Biochemist: The target is a MoaD/ThiS family protein from Nesterenkonia, possibly just one domain of it, and the binder is a nanobody.

Target sequence: MGEVTVRLYAAAAEAAGTHQLGLQLPHDPAPLQQLITQLQKTVPAASDSATSSSTAASGTSPSLQRVCDQSSFLINGTRAAVDTGQVRAGDVVDVLPPFAGG

Starting nanobody: EVQLVESGGGLVQAGDSLRLSCTASGRTSSIYAMAWFRQAPGKEREFVSVIYTKEGLWDYADSVRGRFSISADSAKNTVYLQMNSLKPEDTAVYYCAVQLKRRSRLTYGPEYFDHWGQGTQVTVSS

Folding the sequences together gives this model.
Amino acid sequence: MGEVTVRLYAAAAEAAGTHQLGLQLPHDPAPLQQLITQLQKTVPAASDSATSSSTAASGTSPSLQRVCDQSSFLINGTRAAVDTGQVRAGDVVDVLPPFAGG
Amino acid sequence: EVQLVESGGGLVQAGDSLRLSCTASGRTSSIYAMAWFRQAPGKEREFVSVIYTKEGLWDYADSVRGRFSISADSAKNTVYLQMNSLKPEDTAVYYCAVQLKRRSRLTYGPEYFDHWGQGTQVTVSS
Repeated sequence: MGEVTVRLYAAAAEAAGTHQLGLQLPHDPAPLQQLITQLQKTVPAASDSATSSSTAASGTSPSLQRVCDQSSFLINGTRAAVDTGQVRAGDVVDVLPPFAGG
Repeated sequence: EVQLVESGGGLVQAGDSLRLSCTASGRTSSIYAMAWFRQAPGKEREFVSVIYTKEGLWDYADSVRGRFSISADSAKNTVYLQMNSLKPEDTAVYYCAVQLKRRSRLTYGPEYFDHWGQGTQVTVSS
């Protein structure tokens, strides 16, 4: 099956606990949305629940799902829309939250 | 309980390759992740690589990224670490470890791993 490298920046890296990881694609090519869903399923939601008051609770990091909902994505350095993007084996996907400029 | 047995260590030259194996036995259905750590003399145990076989996810320490490759054969409860382009600084005892708990994020400190193998020595001479 295909391998994809996912690079995670800023809030995405904090939510996941790493700045880069490998994911196995079930299909080659696969929809970018499917990759993002797989990533979110693999890295559990932060703290108590997706709807918890994270700033008031001891677990303060937003979930990877919430970060990804606000993020831009690059496939091999090129901006891709979540609903139309396709990833193939060997691709590098960058996850860029709104404040990734740093 | 889970038992882990490493194999495949040895003495090699810089630039060579080695492949380590770690086989799990016992209550292996409870294993969430399998990982490799290493410990050089006088240093703390450090993370090398991890694989979450049920999830299809893996990661590496930056010092080995691009040179080492982790893989698994779930039917045999075995993980492998292919180590290419070995350097003298890769010299260490390599340990296999498992996590039995899902965590709220990926966590690679040794304190998050529940069972450990005996270790296998890898020595890379210049």

Where is the site?

Structural biologist: It spans the target's strand from Q20 to Q24, the preceding helix and loop around A16 and T18, and the stretch from Q38 to P44. Numbering is sequential along each chain, with no antibody scheme. All the structures and binding outcomes are computed, not measured.

Biochemist: Each trial makes one replacement in the nanobody's working design, the best so far. W58, in CDR2, packs against the target's E3, G22, L23 and Q24, with a backbone hydrogen bond to G22. How is predicted binding affected by W58T?

Structural biologist: Negatively, and by a lot. No reliable pose emerges. Threonine probably covers too little of the strand.

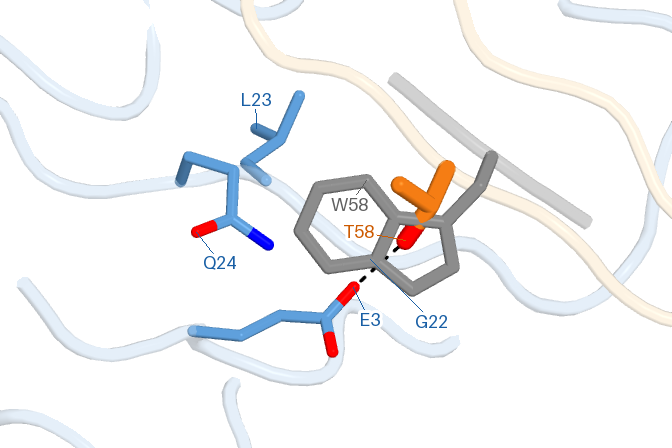
W58T beside the target's E3, G22, L23 and Q24, with the old side chain gray, the new one orange and target residues blue. Throughout, dashed lines are the polar contacts of just the one model drawn; the description keeps to bonds found in a majority of the models.

Biochemist: In CDR3, L106 touches the target's V43 and forms a backbone hydrogen bond with A16. Evaluate L106V: better predicted binder, worse, or equivalent?

Structural biologist: Worse. The placement becomes uncertain. Valine is shorter and branches next to the backbone, which may fit poorly here.

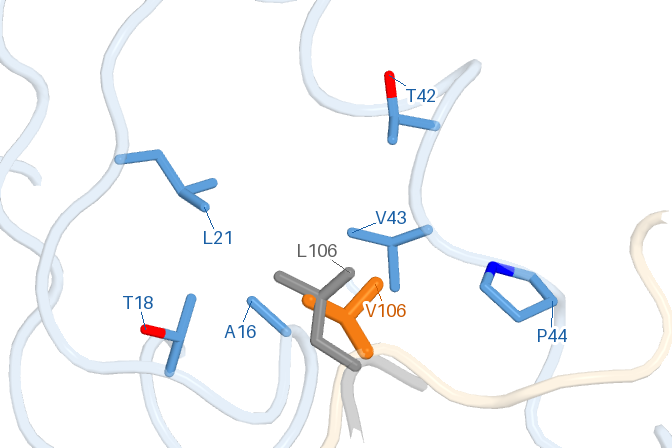
L106V with the target's A16, T18, L21, T42, V43 and P44.

Biochemist: Back to W58, lying against the target's strand. Is the W58I variant predicted to bind more strongly or weakly than the working design?

Structural biologist: Far more weakly, with no dependable pose. A hydrophobic side chain alone seems insufficient without tryptophan's broad face.

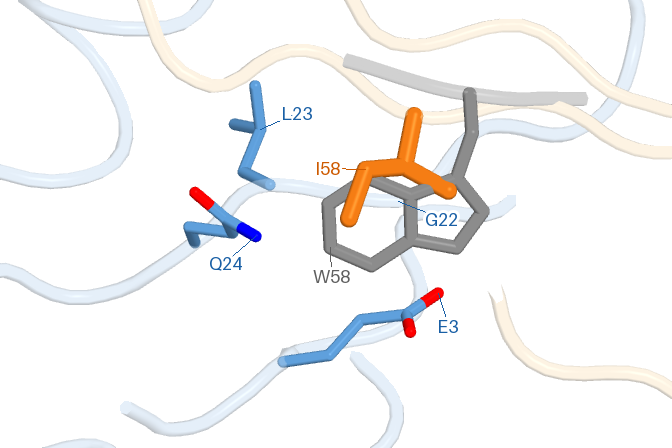
W58I with the target's E3, G22, L23 and Q24.

Biochemist: CDR3's R102 hydrogen-bonds to the backbone of the target's K41 and rests on P44. Does the R102S variant lose predicted affinity?

Structural biologist: No, it is preserved. Serine makes no lasting contact, and L106's bond to A16 also disappears, so the arginine looks dispensable. We keep it, as there is no gain.

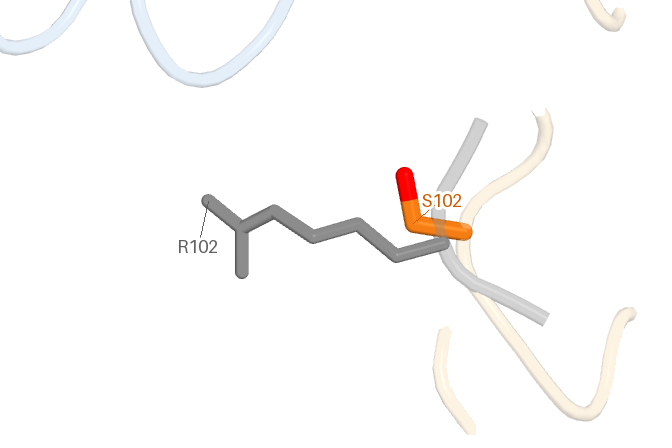
R102S, with the old binder laid onto the new pose and no target residue near enough to draw.

Biochemist: D59, in CDR2, hydrogen-bonds to the target's T18 and packs against T18 and L21. Does D59G cost us any predicted binding?

Structural biologist: Yes, a great deal, and the pose is unresolved. Glycine removes the carboxylate and loosens the backbone; either could matter.

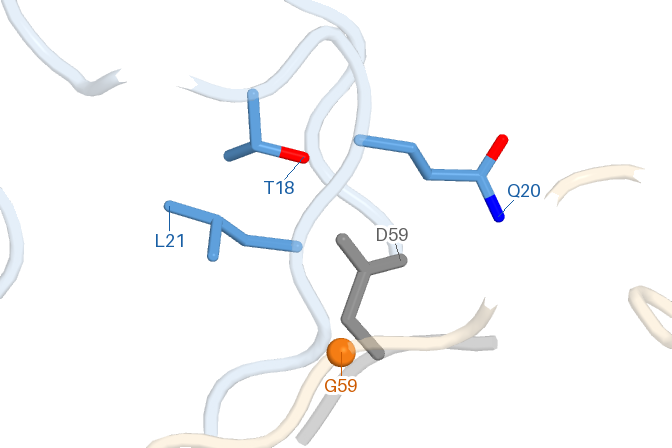
D59G with the target's T18, Q20 and L21.

Biochemist: CDR3's S104 only grazes the target's P44, A45 and A46. How does S104D affect modelled binding?

Structural biologist: It doesn't, really. Aspartate grazes the same residues, probably leaving its charge in water. Serine stays.

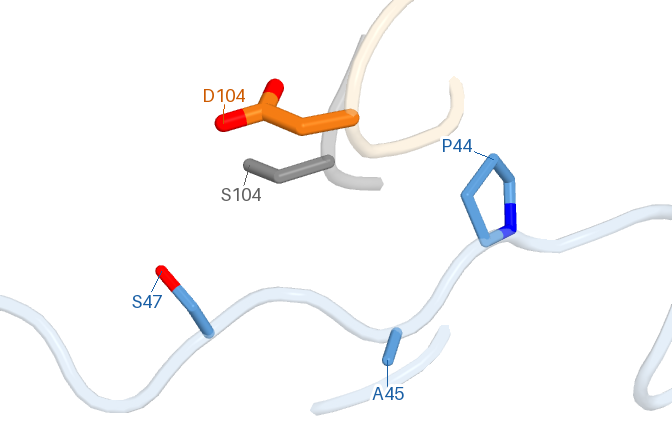
S104D with the target's P44, A45 and S47.

Biochemist: Y108, also in CDR3, just brushes the target's T18. Is Y108F a better, worse or equivalent binder in the prediction?

Structural biologist: Worse, with no convincing pose. Only a hydroxyl is removed, and so light a contact doesn't explain the loss.

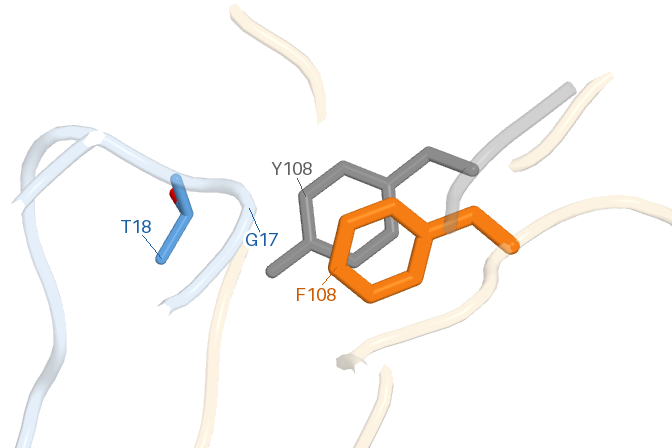
Y108F with the target's G17 and T18.

Biochemist: Take R102 again, on the target's K41 and P44. Is the R102N variant expected to be stronger or weaker?

Structural biologist: Neither, about on par, so it isn't adopted. Asparagine holds no steady contact, and the framework's D62 loses its hydrogen bond to the target's H19. Again, arginine's contacts appear optional.

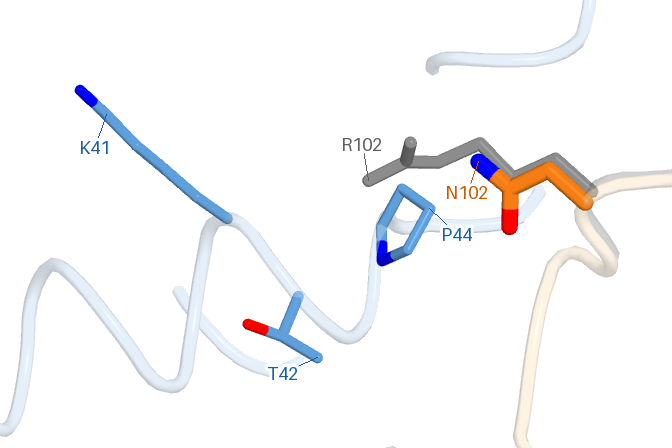
R102N with the target's K41, T42 and P44.

Biochemist: CDR2's L57 nestles against the target's L21, L23 and T42. Does the L57D variant lose computed affinity?

Structural biologist: Yes, heavily, and it cannot be placed reliably. Burying a charge against two leucines is likely costly.

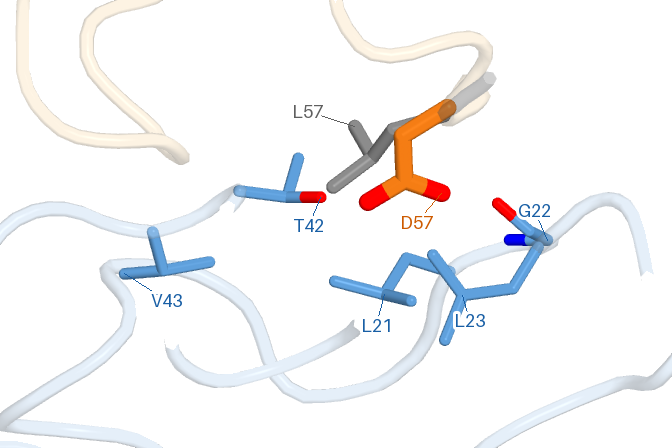
L57D, laid onto the earlier design's pose, with the target's L21, G22, L23, T42 and V43.

Biochemist: L106 still meets the target's A16 and V43. Does L106G cost anything in predicted binding?

Structural biologist: Yes, binding is lost, and the pose is uncertain. Glycine could still form the backbone bond, so missing side-chain packing or added flexibility is the likelier cause.

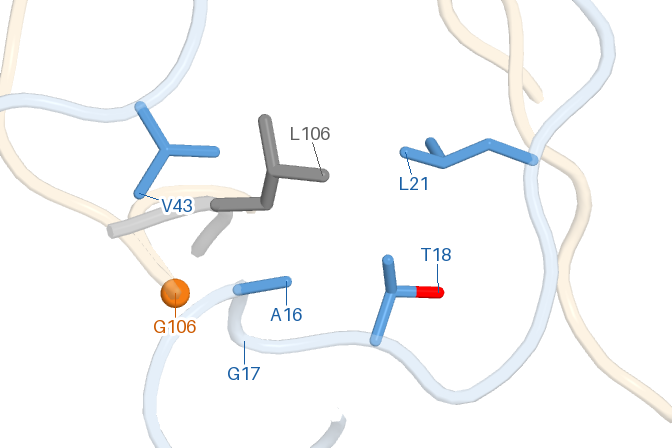
L106G with the target's A16, G17, T18, L21 and V43.

Biochemist: What about W58, spread over the target's E3 and G22 to Q24? How is predicted binding affected by W58M?

Structural biologist: Negatively, though less than with threonine or isoleucine. There is no trustworthy pose, but long, flexible methionine may replace a little more of the ring's surface.

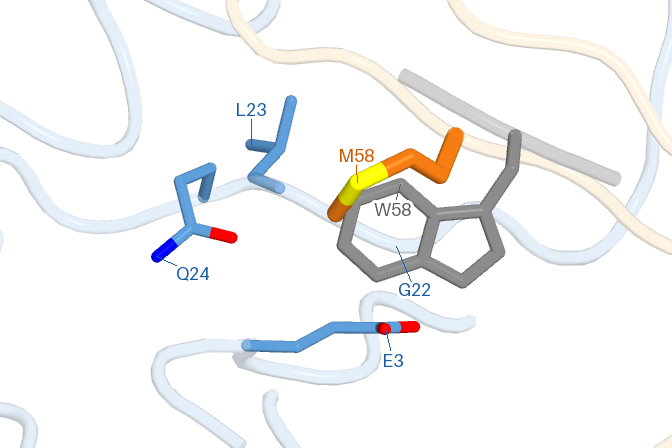
W58M with the target's E3, G22, L23 and Q24.

Biochemist: CDR3's R103 hardly reaches the target's P44. Evaluate R103Y: better, worse or equivalent, as modelled?

Structural biologist: Better, and it joins the working design. Tyrosine only skims P44 and S49, so the contacts offer little explanation. It might steady the loop.

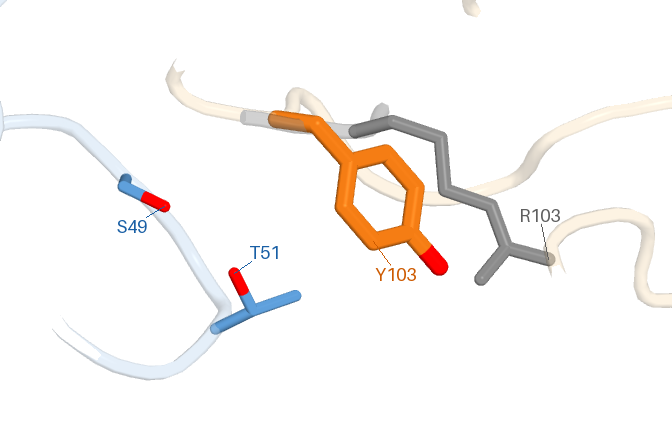
R103Y with the target's S49 and T51.

Biochemist: With Y103 in place, Y108 still brushes the target's T18. Is the Y108F variant now predicted to be stronger or weaker than the working design?

Structural biologist: Much weaker, again without a settled pose. Losses in both backgrounds suggest the hydroxyl matters, perhaps by supporting CDR3 or reaching T18.

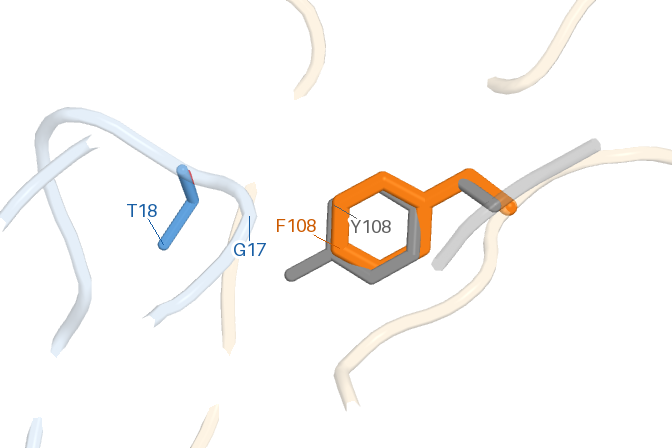
Y108F in the Y103 background, with the target's G17 and T18.

Biochemist: K101, in CDR3, has only a glancing contact with the target's T51. Does the K101G variant lose predicted affinity?

Structural biologist: Yes, it does. Glycine makes no stable contact, but there was little to lose. A floppier loop is a possible cause.

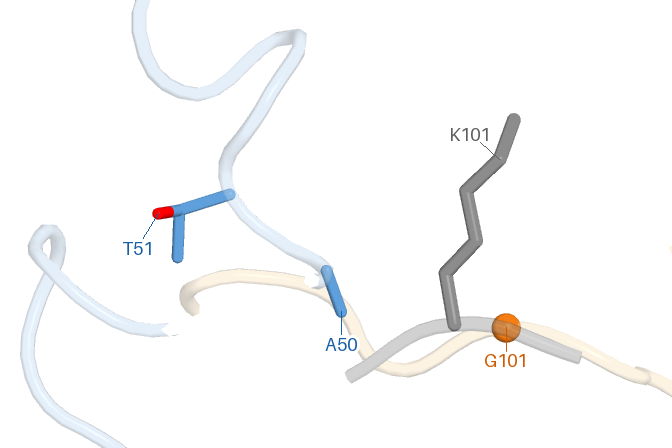
K101G with the target's A50 and T51.

Biochemist: CDR2's E55 now packs against the target's K41 and T42, while its backbone hydrogen-bonds to Q38. Does E55Y cost us any modelled binding?

Structural biologist: No, it gains binding, and we carry it forward. The contacts are unchanged, but the ring may cover the lysine's hydrocarbon stem and the threonine more fully.

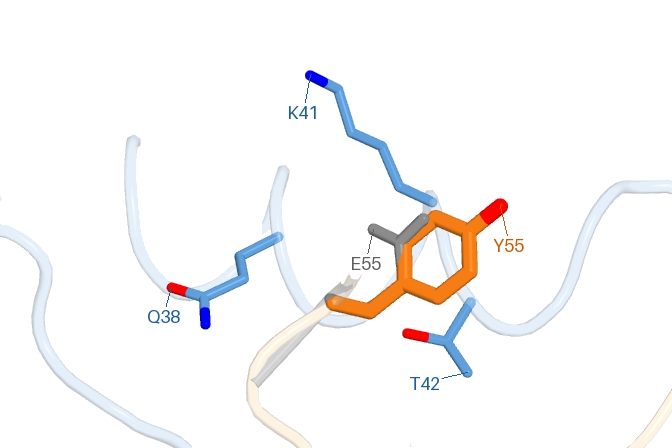
E55Y with the target's Q38, K41 and T42.

Biochemist: In this design, L106 packs against the target's A16 and V43 and retains its backbone bond to A16. How is predicted binding affected by L106I?

Structural biologist: Very negatively. Isoleucine keeps the bond and V43 but trades packing on A16 for L21. The nanobody's L57 swaps the target's L23 for L39, while D59 gains packing and Y108 a hydrogen bond on T18. The contacts don't explain so large a drop, though branching beside the backbone, as in valine, may be awkward.

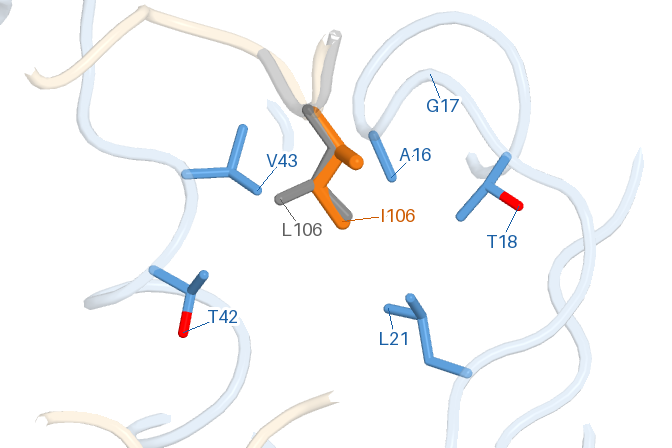
L106I with the target's A16, G17, T18, L21, T42 and V43.

Biochemist: Stay with L106, against the target's A16 and V43. Evaluate L106F: better predicted binder, worse, or equivalent?

Structural biologist: Better, and it enters the working design. Phenylalanine keeps the leucine's contacts and adds T18, L21 and T42. The nanobody's L57 also gains the target's Q38, and its R105 moves from G17 to A16. The ring probably fills a hydrophobic hollow that leucine only partly occupies.

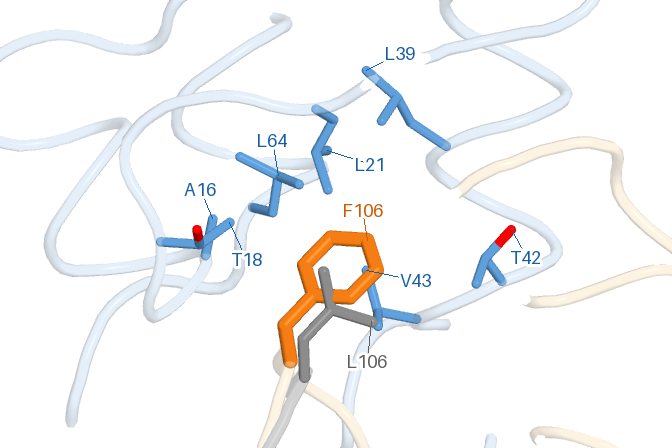
L106F with the target's A16, T18, L21, L39, T42, V43 and L64.

Biochemist: R102 still bonds to the target's K41 backbone and touches P44. Is the R102M variant expected to be stronger or weaker?

Structural biologist: Neither, so arginine remains. Methionine keeps P44 but loses the bond. The nanobody's L57 and F106 pick up the target's L39, and S104 releases A46. As with serine and asparagine, the bond seems to contribute little.

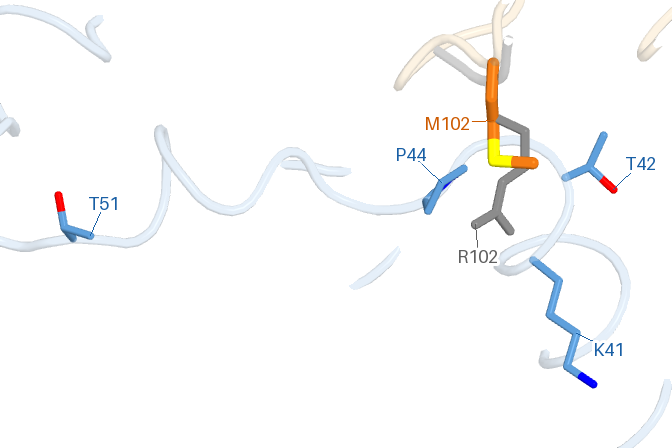
R102M with the target's K41, T42, P44 and T51.

Biochemist: L57 now contacts the target's L21, L23, Q38 and T42. Does the L57F variant lose predicted affinity?

Structural biologist: Yes, a large amount. The pose shifts, and phenylalanine keeps only L21 and L23. Taken with the aspartate result, this suggests a snug, nonpolar space that suits leucine's size.

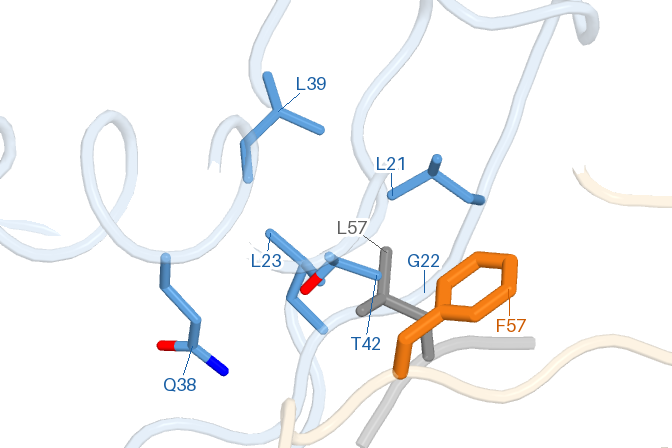
L57F with the target's L21, G22, L23, Q38, L39 and T42.

Biochemist: Which design is best overall?

Structural biologist: The one carrying E55Y/R103Y/L106F. It is predicted to bind far better than the start, with a confidently modelled interface.

Final nanobody: EVQLVESGGGLVQAGDSLRLSCTASGRTSSIYAMAWFRQAPGKEREFVSVIYTKYGLWDYADSVRGRFSISADSAKNTVYLQMNSLKPEDTAVYYCAVQLKRYSRFTYGPEYFDHWGQGTQVTVSS

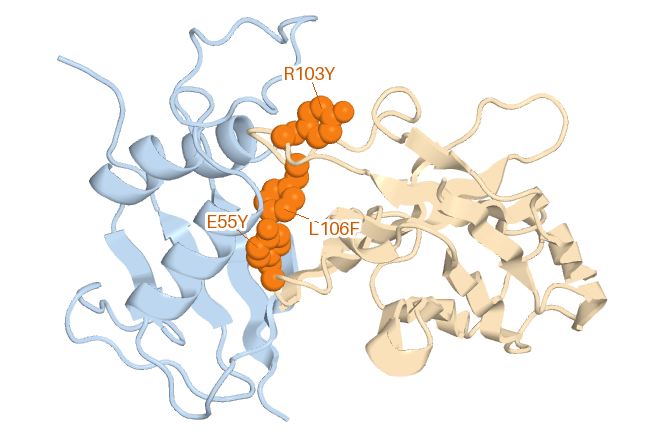
The final complex, with the target pale blue, the binder pale orange and side chains that differ from the start as orange spheres.

Biochemist: What does this target want from a binder?

Structural biologist: The predictions favor a CDR2 that pairs with the target's strand, through backbone bonds from G56 to Q24 and W58 to G22. They favor tryptophan's broad ring at nanobody position 58, leucine at 57 against the target's L21 and L23, aspartate at 59 bonding to T18, and tyrosine at 55 over K41 and T42.

In CDR3, they favor phenylalanine at 106, filling the space between the target's A16, L21 and V43. Tyrosine at 103 and 108 and lysine at 101 are also preferred, although they make little contact. Position 102 tolerates serine, asparagine or methionine, and 104 tolerates aspartate.

They argue against smaller side chains at 58, aspartate or phenylalanine at 57, valine or isoleucine at 106, glycine at 59, 101 or 106, and removing the hydroxyl at 108.